# Designing a minibinder for an AMOP domain

How does a small helical protein cover a surface where aromatic and aliphatic side chains lie among charged groups and polar loops? Burying nonpolar surface is generally favorable, but polar groups stripped of water need new partners. This site on an AMOP domain-containing protein from Euteleostomi poses that problem to an 85-residue minibinder.

Target sequence: MSCKSEFLKKYMHKVVNDLPSCPCAYPTEVAYSTAEIYDRIKQKNFRWKDASGPKEKLEIYKPTARYCIRSMLSLESTTLAAQHCCYDDNMQLITRGKGAGTPNLISIEFSAELHYKVDILPWIICKGDWSRYNEARPPNNGQKCTENPSDEDYYKQFQEAREY

Starting binder: MKISELEEFIELFAEFIMNVEYSDDLEIFKDFLEESLPIIKRIKSEDAQEIIDKLEDALENDFEDFSEMIDLIPSIAKILKEERQ

A model of the two together, with the target as the first chain:
């Protein structure tokens, strides 16, 4: 039983082109409201919402992340997807590995139930194999933030995932 | 309350995604497209008719490649999203 498909990889690459790039540092404004951030690459503003609360279960789904954000839907969106970005204790973007944010095929703002079926259930079925999950839902580093974690820590995480 | 065409399509899409996670099979994709067609046919617009024509042609001619048909999914979602408004 495969934890990912060639179709999903191809489909996600088309969908993510319309999503904003993750900010390199956690935008602290989201801790108490939403944040509107200009995306220089997409040349427009995107609105972000905190995704760090206990219902997110970061200790399970993003085990090295302390904070996360999701991009919000708008009427002008060409997709139902949402960008998802996660940050370490130093509020720096996690660009790879088990704590990195991964784009959602279906935004929770559209439907929590469909988001669960499409984005969460595959994680559970794959027994939390983040390396295979991330191949189809690649973490964003379009802003070219400093790679995080370091190469040494990343390769250790990667080797551990492949043993499962 | 009536479920919108967009919601019906996304439910089919979610089921398709779950199935393709277990078997990367072109027939699963064809079945998804075939099941989506009646939903799209309820939209009365020229953009929807263009998509309907492409789908019917592809299904009749037994396409062998995902690539061209994958682009239809965002187009379908866009049209259904616009009609939901």

None of these binders has been made or assayed; all structures and binding effects are predictions.

Each round applies substitutions to the reference, the best design so far, and is judged against it. Target residues are identified as such; all others belong to the binder.

## Helix 4 and the flanks of the site

Round 1. Loop residue D24 touches target S5 and E6, hydrogen-bonding to the latter's backbone. K81, in helix 4, bonds to the backbone of target S77 and touches target L80. What does D24V/K81R do?

Prediction: The variant ranks worse, and the start remains the reference. It cannot be placed reliably on the target, so contacts cannot show which substitution is responsible.

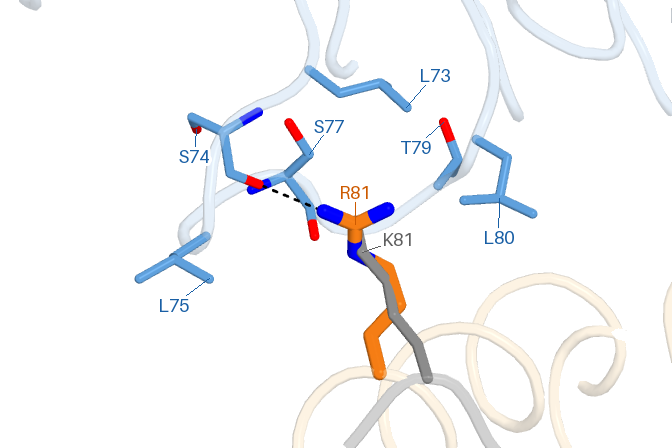
K81R near target S74, S77 and L80, with the old side chain gray, the new one orange and target residues blue. These views use one predicted model apiece and draw its polar contacts as dashes; a bond that most other predictions lack is treated as absent in the text.

Round 2. I10, in helix 1, lies against target L80, F110 and L114, while P74, in helix 4, meets target Y11. How does I10A/P74Y fare?

Prediction: It is a far better predicted binder and becomes the reference. A10 retains only target F110, and D24 loses its backbone hydrogen bond, but Y74 reaches target K14, T78 and T79 and hydrogen-bonds to target D18. A hydroxyl-bearing ring plausibly suits this partly polar patch, although neither substitution is tried alone.

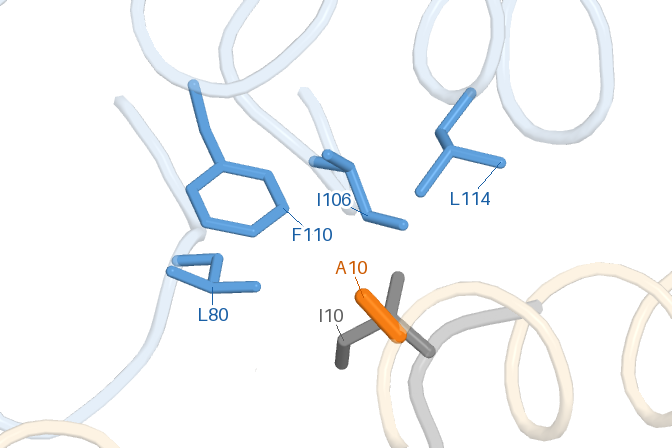
I10A beside target L80, F110 and L114.

Round 3. S67, in helix 4, has no lasting contact with the target. What follows from S67D?

Prediction: The substitution is predicted to be beneficial and is carried forward. D67 forms a salt bridge with target K10, the likely source of the gain. Nearby, M69 replaces I73 against target F7, and Y74 adds target V15.

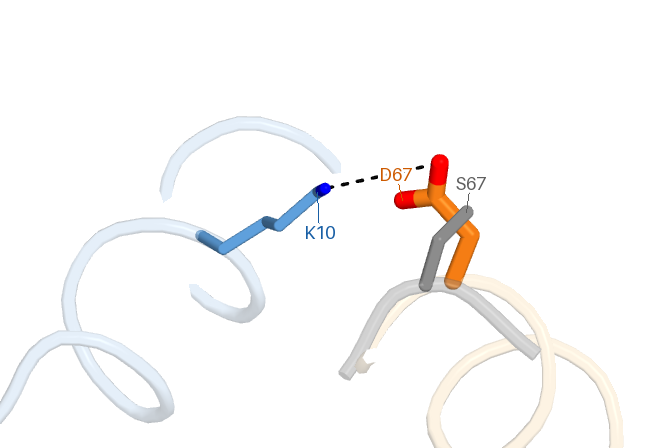
S67D with target K10.

Round 4. Further along helix 4, A77 grazes target T78, and K81 hydrogen-bonds to the backbone of target S74 and S77. What is the effect of A77L/K81I?

Prediction: The pair is predicted to stabilize the complex and joins the reference. L77 rests on target T79 and L80, and I81 on target T78 and T79, while Y74 leaves target T78. Nonpolar packing along this loop seems to outweigh the lost hydrogen bonds.

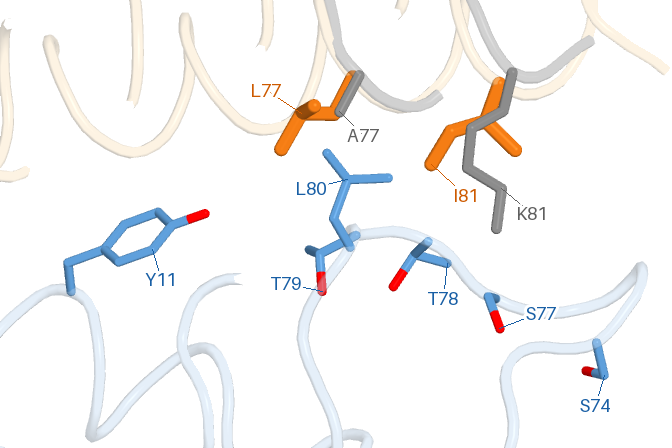
A77L/K81I alongside target S77, T78, T79 and L80.

Round 5. I81 contacts target T78 and T79, and R84, late in helix 4, brushes target F110. How does I81L/R84W compare?

Prediction: It ranks about the same and is not kept. L81 holds the same threonines and W84 settles against target F110, but I17 loses target L105 and Q85 loses target L75. Gains and losses may cancel.

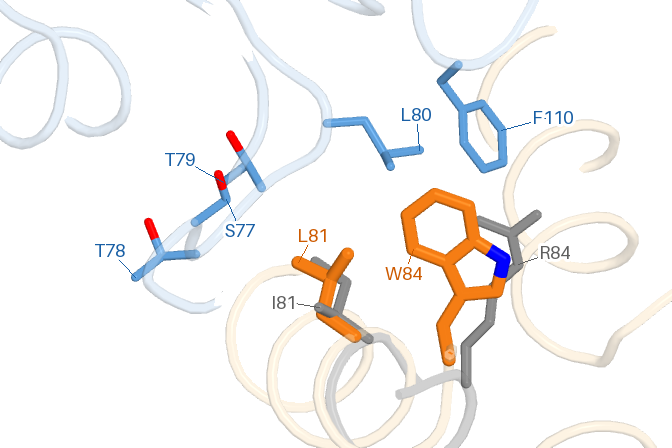
I81L/R84W near target T78, T79 and F110.

## Around target F7 and Y11

Round 6. Y22, in helix 1, has no consistent target partner, and M69, in helix 4, touches target F7. What does Y22E/M69V do?

Prediction: The pair is predicted to be neutral, so the reference stands. E22 also finds no partner, and V69 still reaches target F7, suggesting that a smaller nonpolar group suffices. Y74 and L77 both lose target T79.

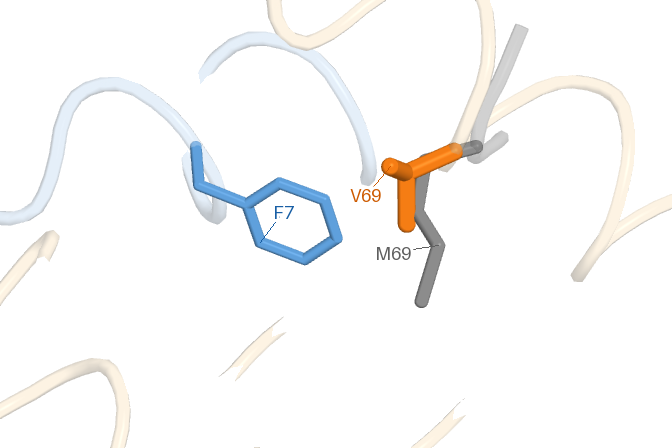
M69V beside target F7.

Round 7. F13, in helix 1, leans on target Y11, and F66, in helix 4, on target E6 and F7. What comes of F13M/F66P?

Prediction: The ranking hardly moves, and neither is adopted. M13 contacts target I106, P66 keeps target F7, and E21 loses target P122 and R137. Methionine may supply enough nonpolar bulk to replace the ring.

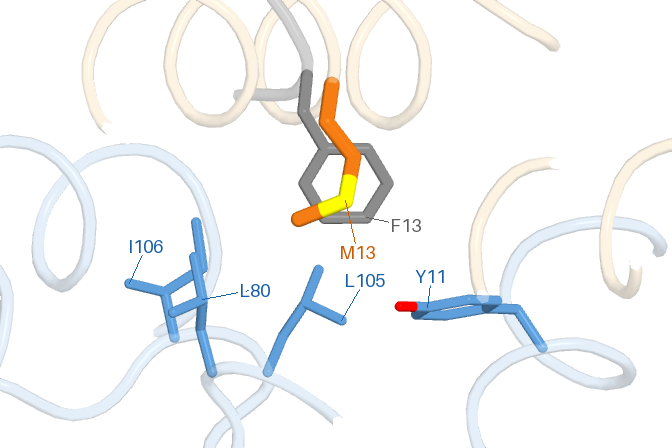
F13M among target Y11, L105 and I106.

Round 8. With F13 against target Y11 in the reference, what does F13S do?

Prediction: It is predicted to be strongly deleterious and is discarded. S13 makes no lasting target contact, and Y74 loses target V15. Small, polar serine probably leaves a gap where the ring sat.

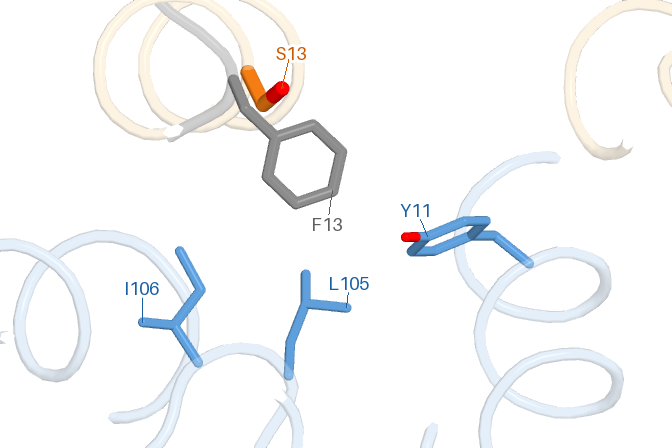
F13S with target Y11, L105 and I106.

## Helix 3 and the middle of helix 4

Round 9. E50, in helix 3, lies away from the target. How does E50P fare?

Prediction: It is predicted to be harmless but is not retained. Proline can disrupt a helix, yet P50 also stays clear of the target, which may explain the tolerance.

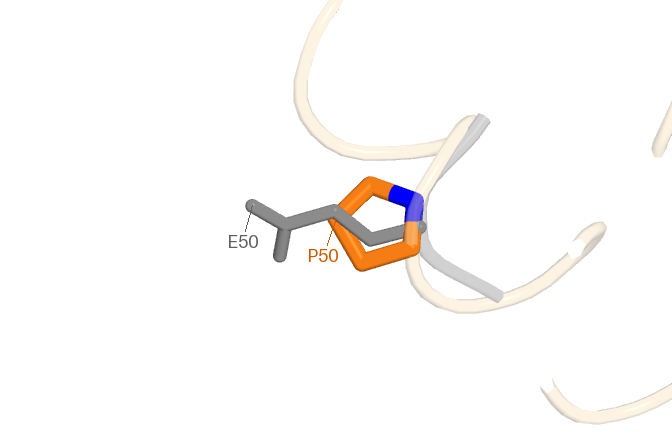
E50P, with no target residue near enough to draw.

Round 10. M69 touches target F7, and I73 now touches target F7 and Y11. What happens with M69I/I73V?

Prediction: The variant ranks level with the reference, which stays. I69 keeps target F7, and V73 only target Y11. K78 gains a salt bridge to target D18 and hydrogen bonds to target T78, perhaps offsetting packing lost at target L75 and T79.

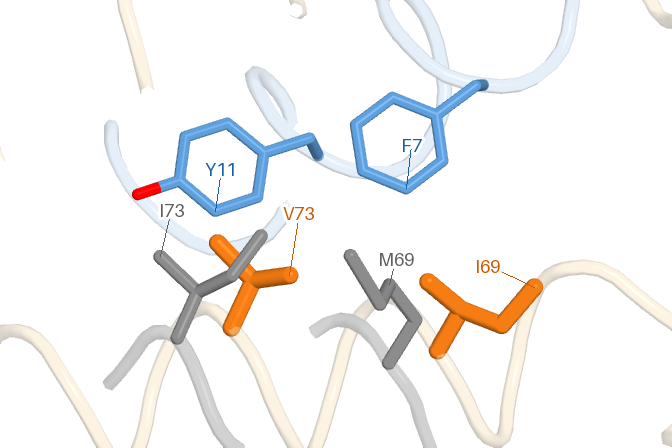
M69I/I73V beside target F7 and Y11.

Round 11. I70 nestles among target F7, K10, Y11 and K14. What is the effect of I70W?

Prediction: This is a far poorer predicted binder, so isoleucine stays. W70 loses target F7 while keeping the others; E21 loses target P122 and R137, and F66 loses target E6. Although S23 gains that glutamate, the bulky indole probably disturbs a close fit.

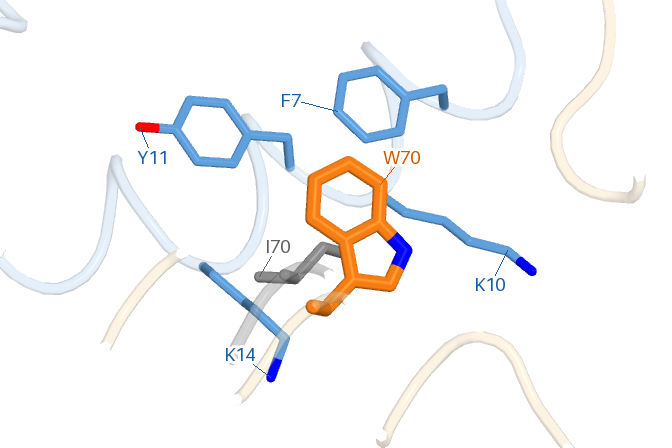
I70W among target F7, K10, Y11 and K14.

## Along helix 1

Round 12. I17 sits against target L105 and V118. How does I17L compare?

Prediction: The swap is predicted to be neutral and is not kept. L17 meets the same residues, so branching appears to matter little here.

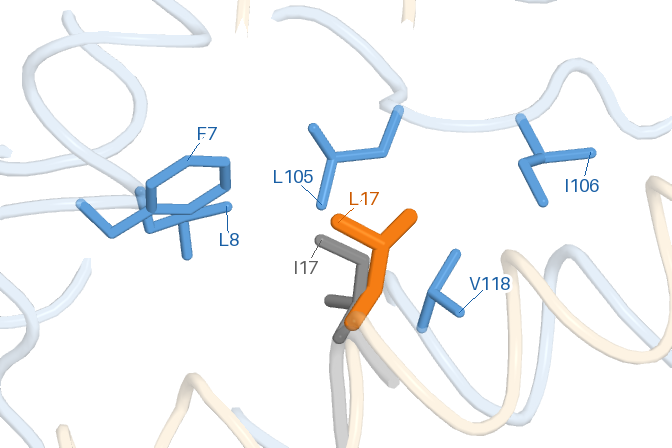
I17L near target L105 and V118.

Round 13. L6 contacts target L80 and F110, and F16 contacts target F7. What does L6E/F16D do?

Prediction: It ranks far worse and is dropped. No dependable bound arrangement emerges. Burying carboxylates against nonpolar side chains is the likely cost, though the two effects cannot be separated.

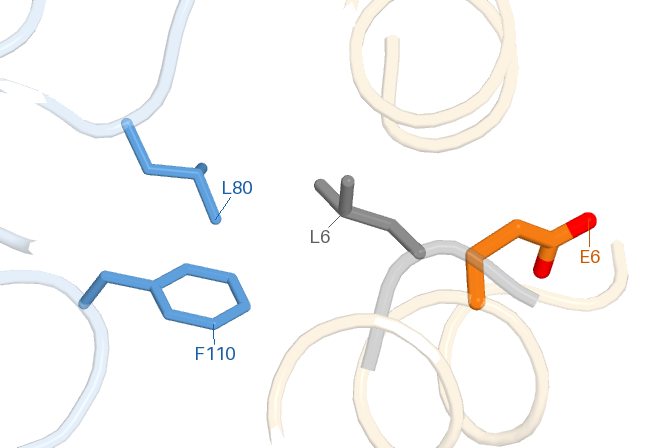
L6E near target L80 and F110, with the variant overlaid on the earlier design's pose.

Round 14. E21 touches target L8 and P122 and forms a salt bridge with target R137, while M69 meets target F7. What follows from E21D/M69V?

Prediction: The pair ranks about the same, leaving the reference unchanged. V69 keeps target F7, but the shorter D21 has no steady partner, suggesting that this salt bridge contributes little.

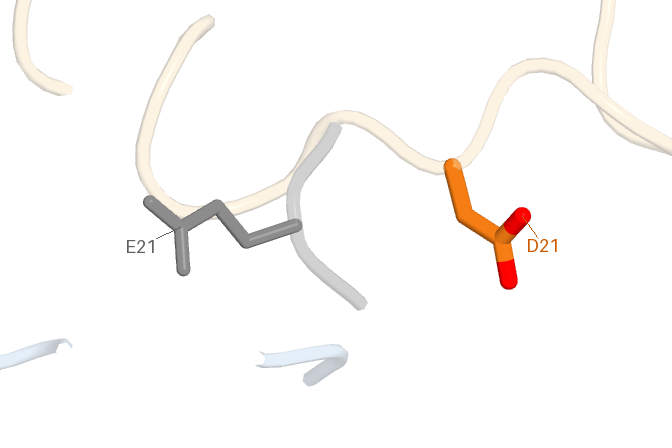
E21D, with the old binder overlaid on the new pose and no target residue near enough to draw.

## The target's threonine loop and neighboring helix

Round 15. I70 contacts target F7, K10, Y11 and K14, and I81 rests on target T78 and T79. How does I70W/I81R fare?

Prediction: It is predicted to destabilize the complex greatly and is rejected. W70 keeps only target Y11, and F66 and Y74 lose contacts too. R81 touches target S77 and bonds to the backbone of target S74 and S77. Since I70W alone ranks far worse, arginine's share is unclear.

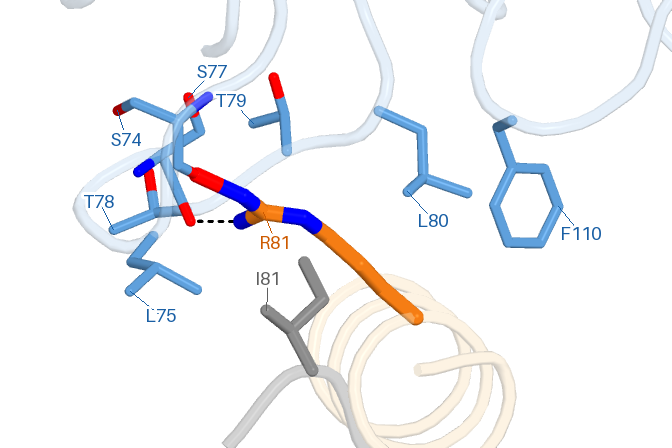
I81R beside target S74, S77, T78 and T79.

Round 16. F13 meets target Y11, and I81 meets target T78 and T79. What comes of F13L/I81T?

Prediction: The pair is predicted to be harmful, and the reference holds. L13 only skims target Y11, and T81 scarcely reaches target S77 and T78. Q85 gains a hydrogen bond to the backbone of target L75, while E7 loses target F110. Looser packing at either substituted position could explain the decline.

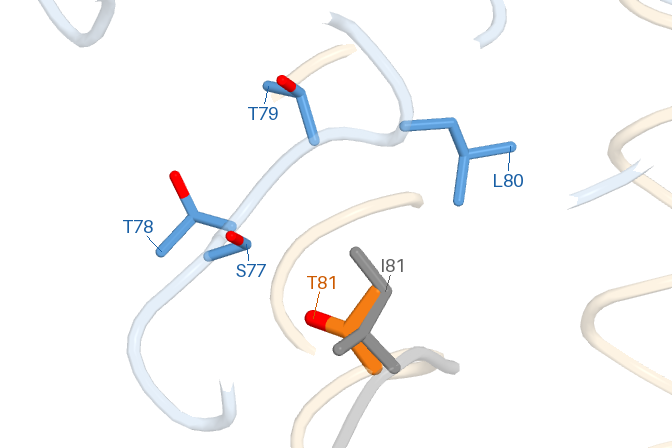
I81T near target S77, T78 and T79.

Round 17. F13 lies against target Y11, and D71, in helix 4, forms a salt bridge with target K14. What does F13Y/D71P do?

Prediction: It ranks about even and is not adopted. Y13 touches target Y11 and I106 and hydrogen-bonds to the former, whereas P71 loses the salt bridge. Other contacts also shift, and E11 approaches the like-charged target E113. The effects may cancel, or each may be small.

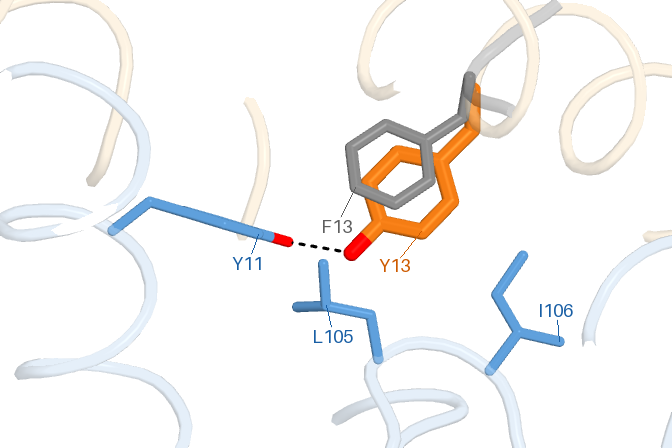
F13Y with target Y11, L105 and I106.

## The whole interface

The best design comes from round 4 and carries I10A/S67D/P74Y/A77L/K81I. It is a far better predicted binder than the start, with a confidently modelled interface.

Final binder: MKISELEEFAELFAEFIMNVEYSDDLEIFKDFLEESLPIIKRIKSEDAQEIIDKLEDALENDFEDFDEMIDLIYSILKILIEERQ

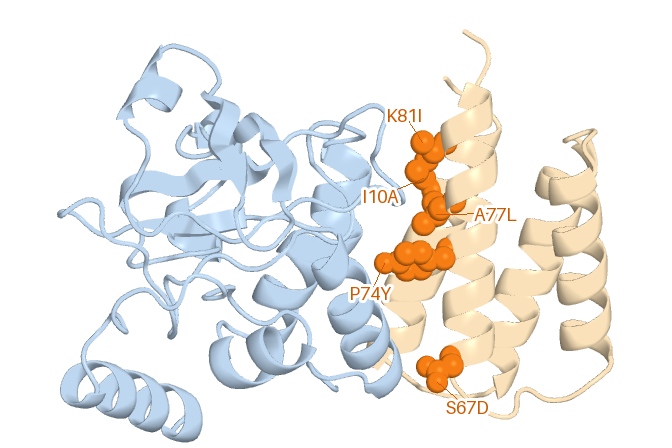
The final complex, with the target pale blue, the binder pale orange and side chains that differ from the start as orange spheres.

The predictions favor a largely nonpolar face on helices 1 and 4. On helix 1, L6 and small A10 meet target F110, F16 meets target F7, and isoleucine or leucine at 17 covers target L105 and V118. Position 13 calls for bulk near target Y11: phenylalanine serves, and methionine and tyrosine are tolerated in the pairs tried.

On helix 4, they favor isoleucine at 70, tyrosine at 74, which in the final model bonds to the backbone of target K14 and V15, and aliphatic residues at 77 and 81 along the threonine loop. Aspartate at 67 is predicted to help beside target K10, whereas the salt bridge from E21 appears dispensable.

They disfavor serine at 13, tryptophan at 70, acidic residues at 6 and 16 together, and the pairs F13L/I81T and D24V/K81R.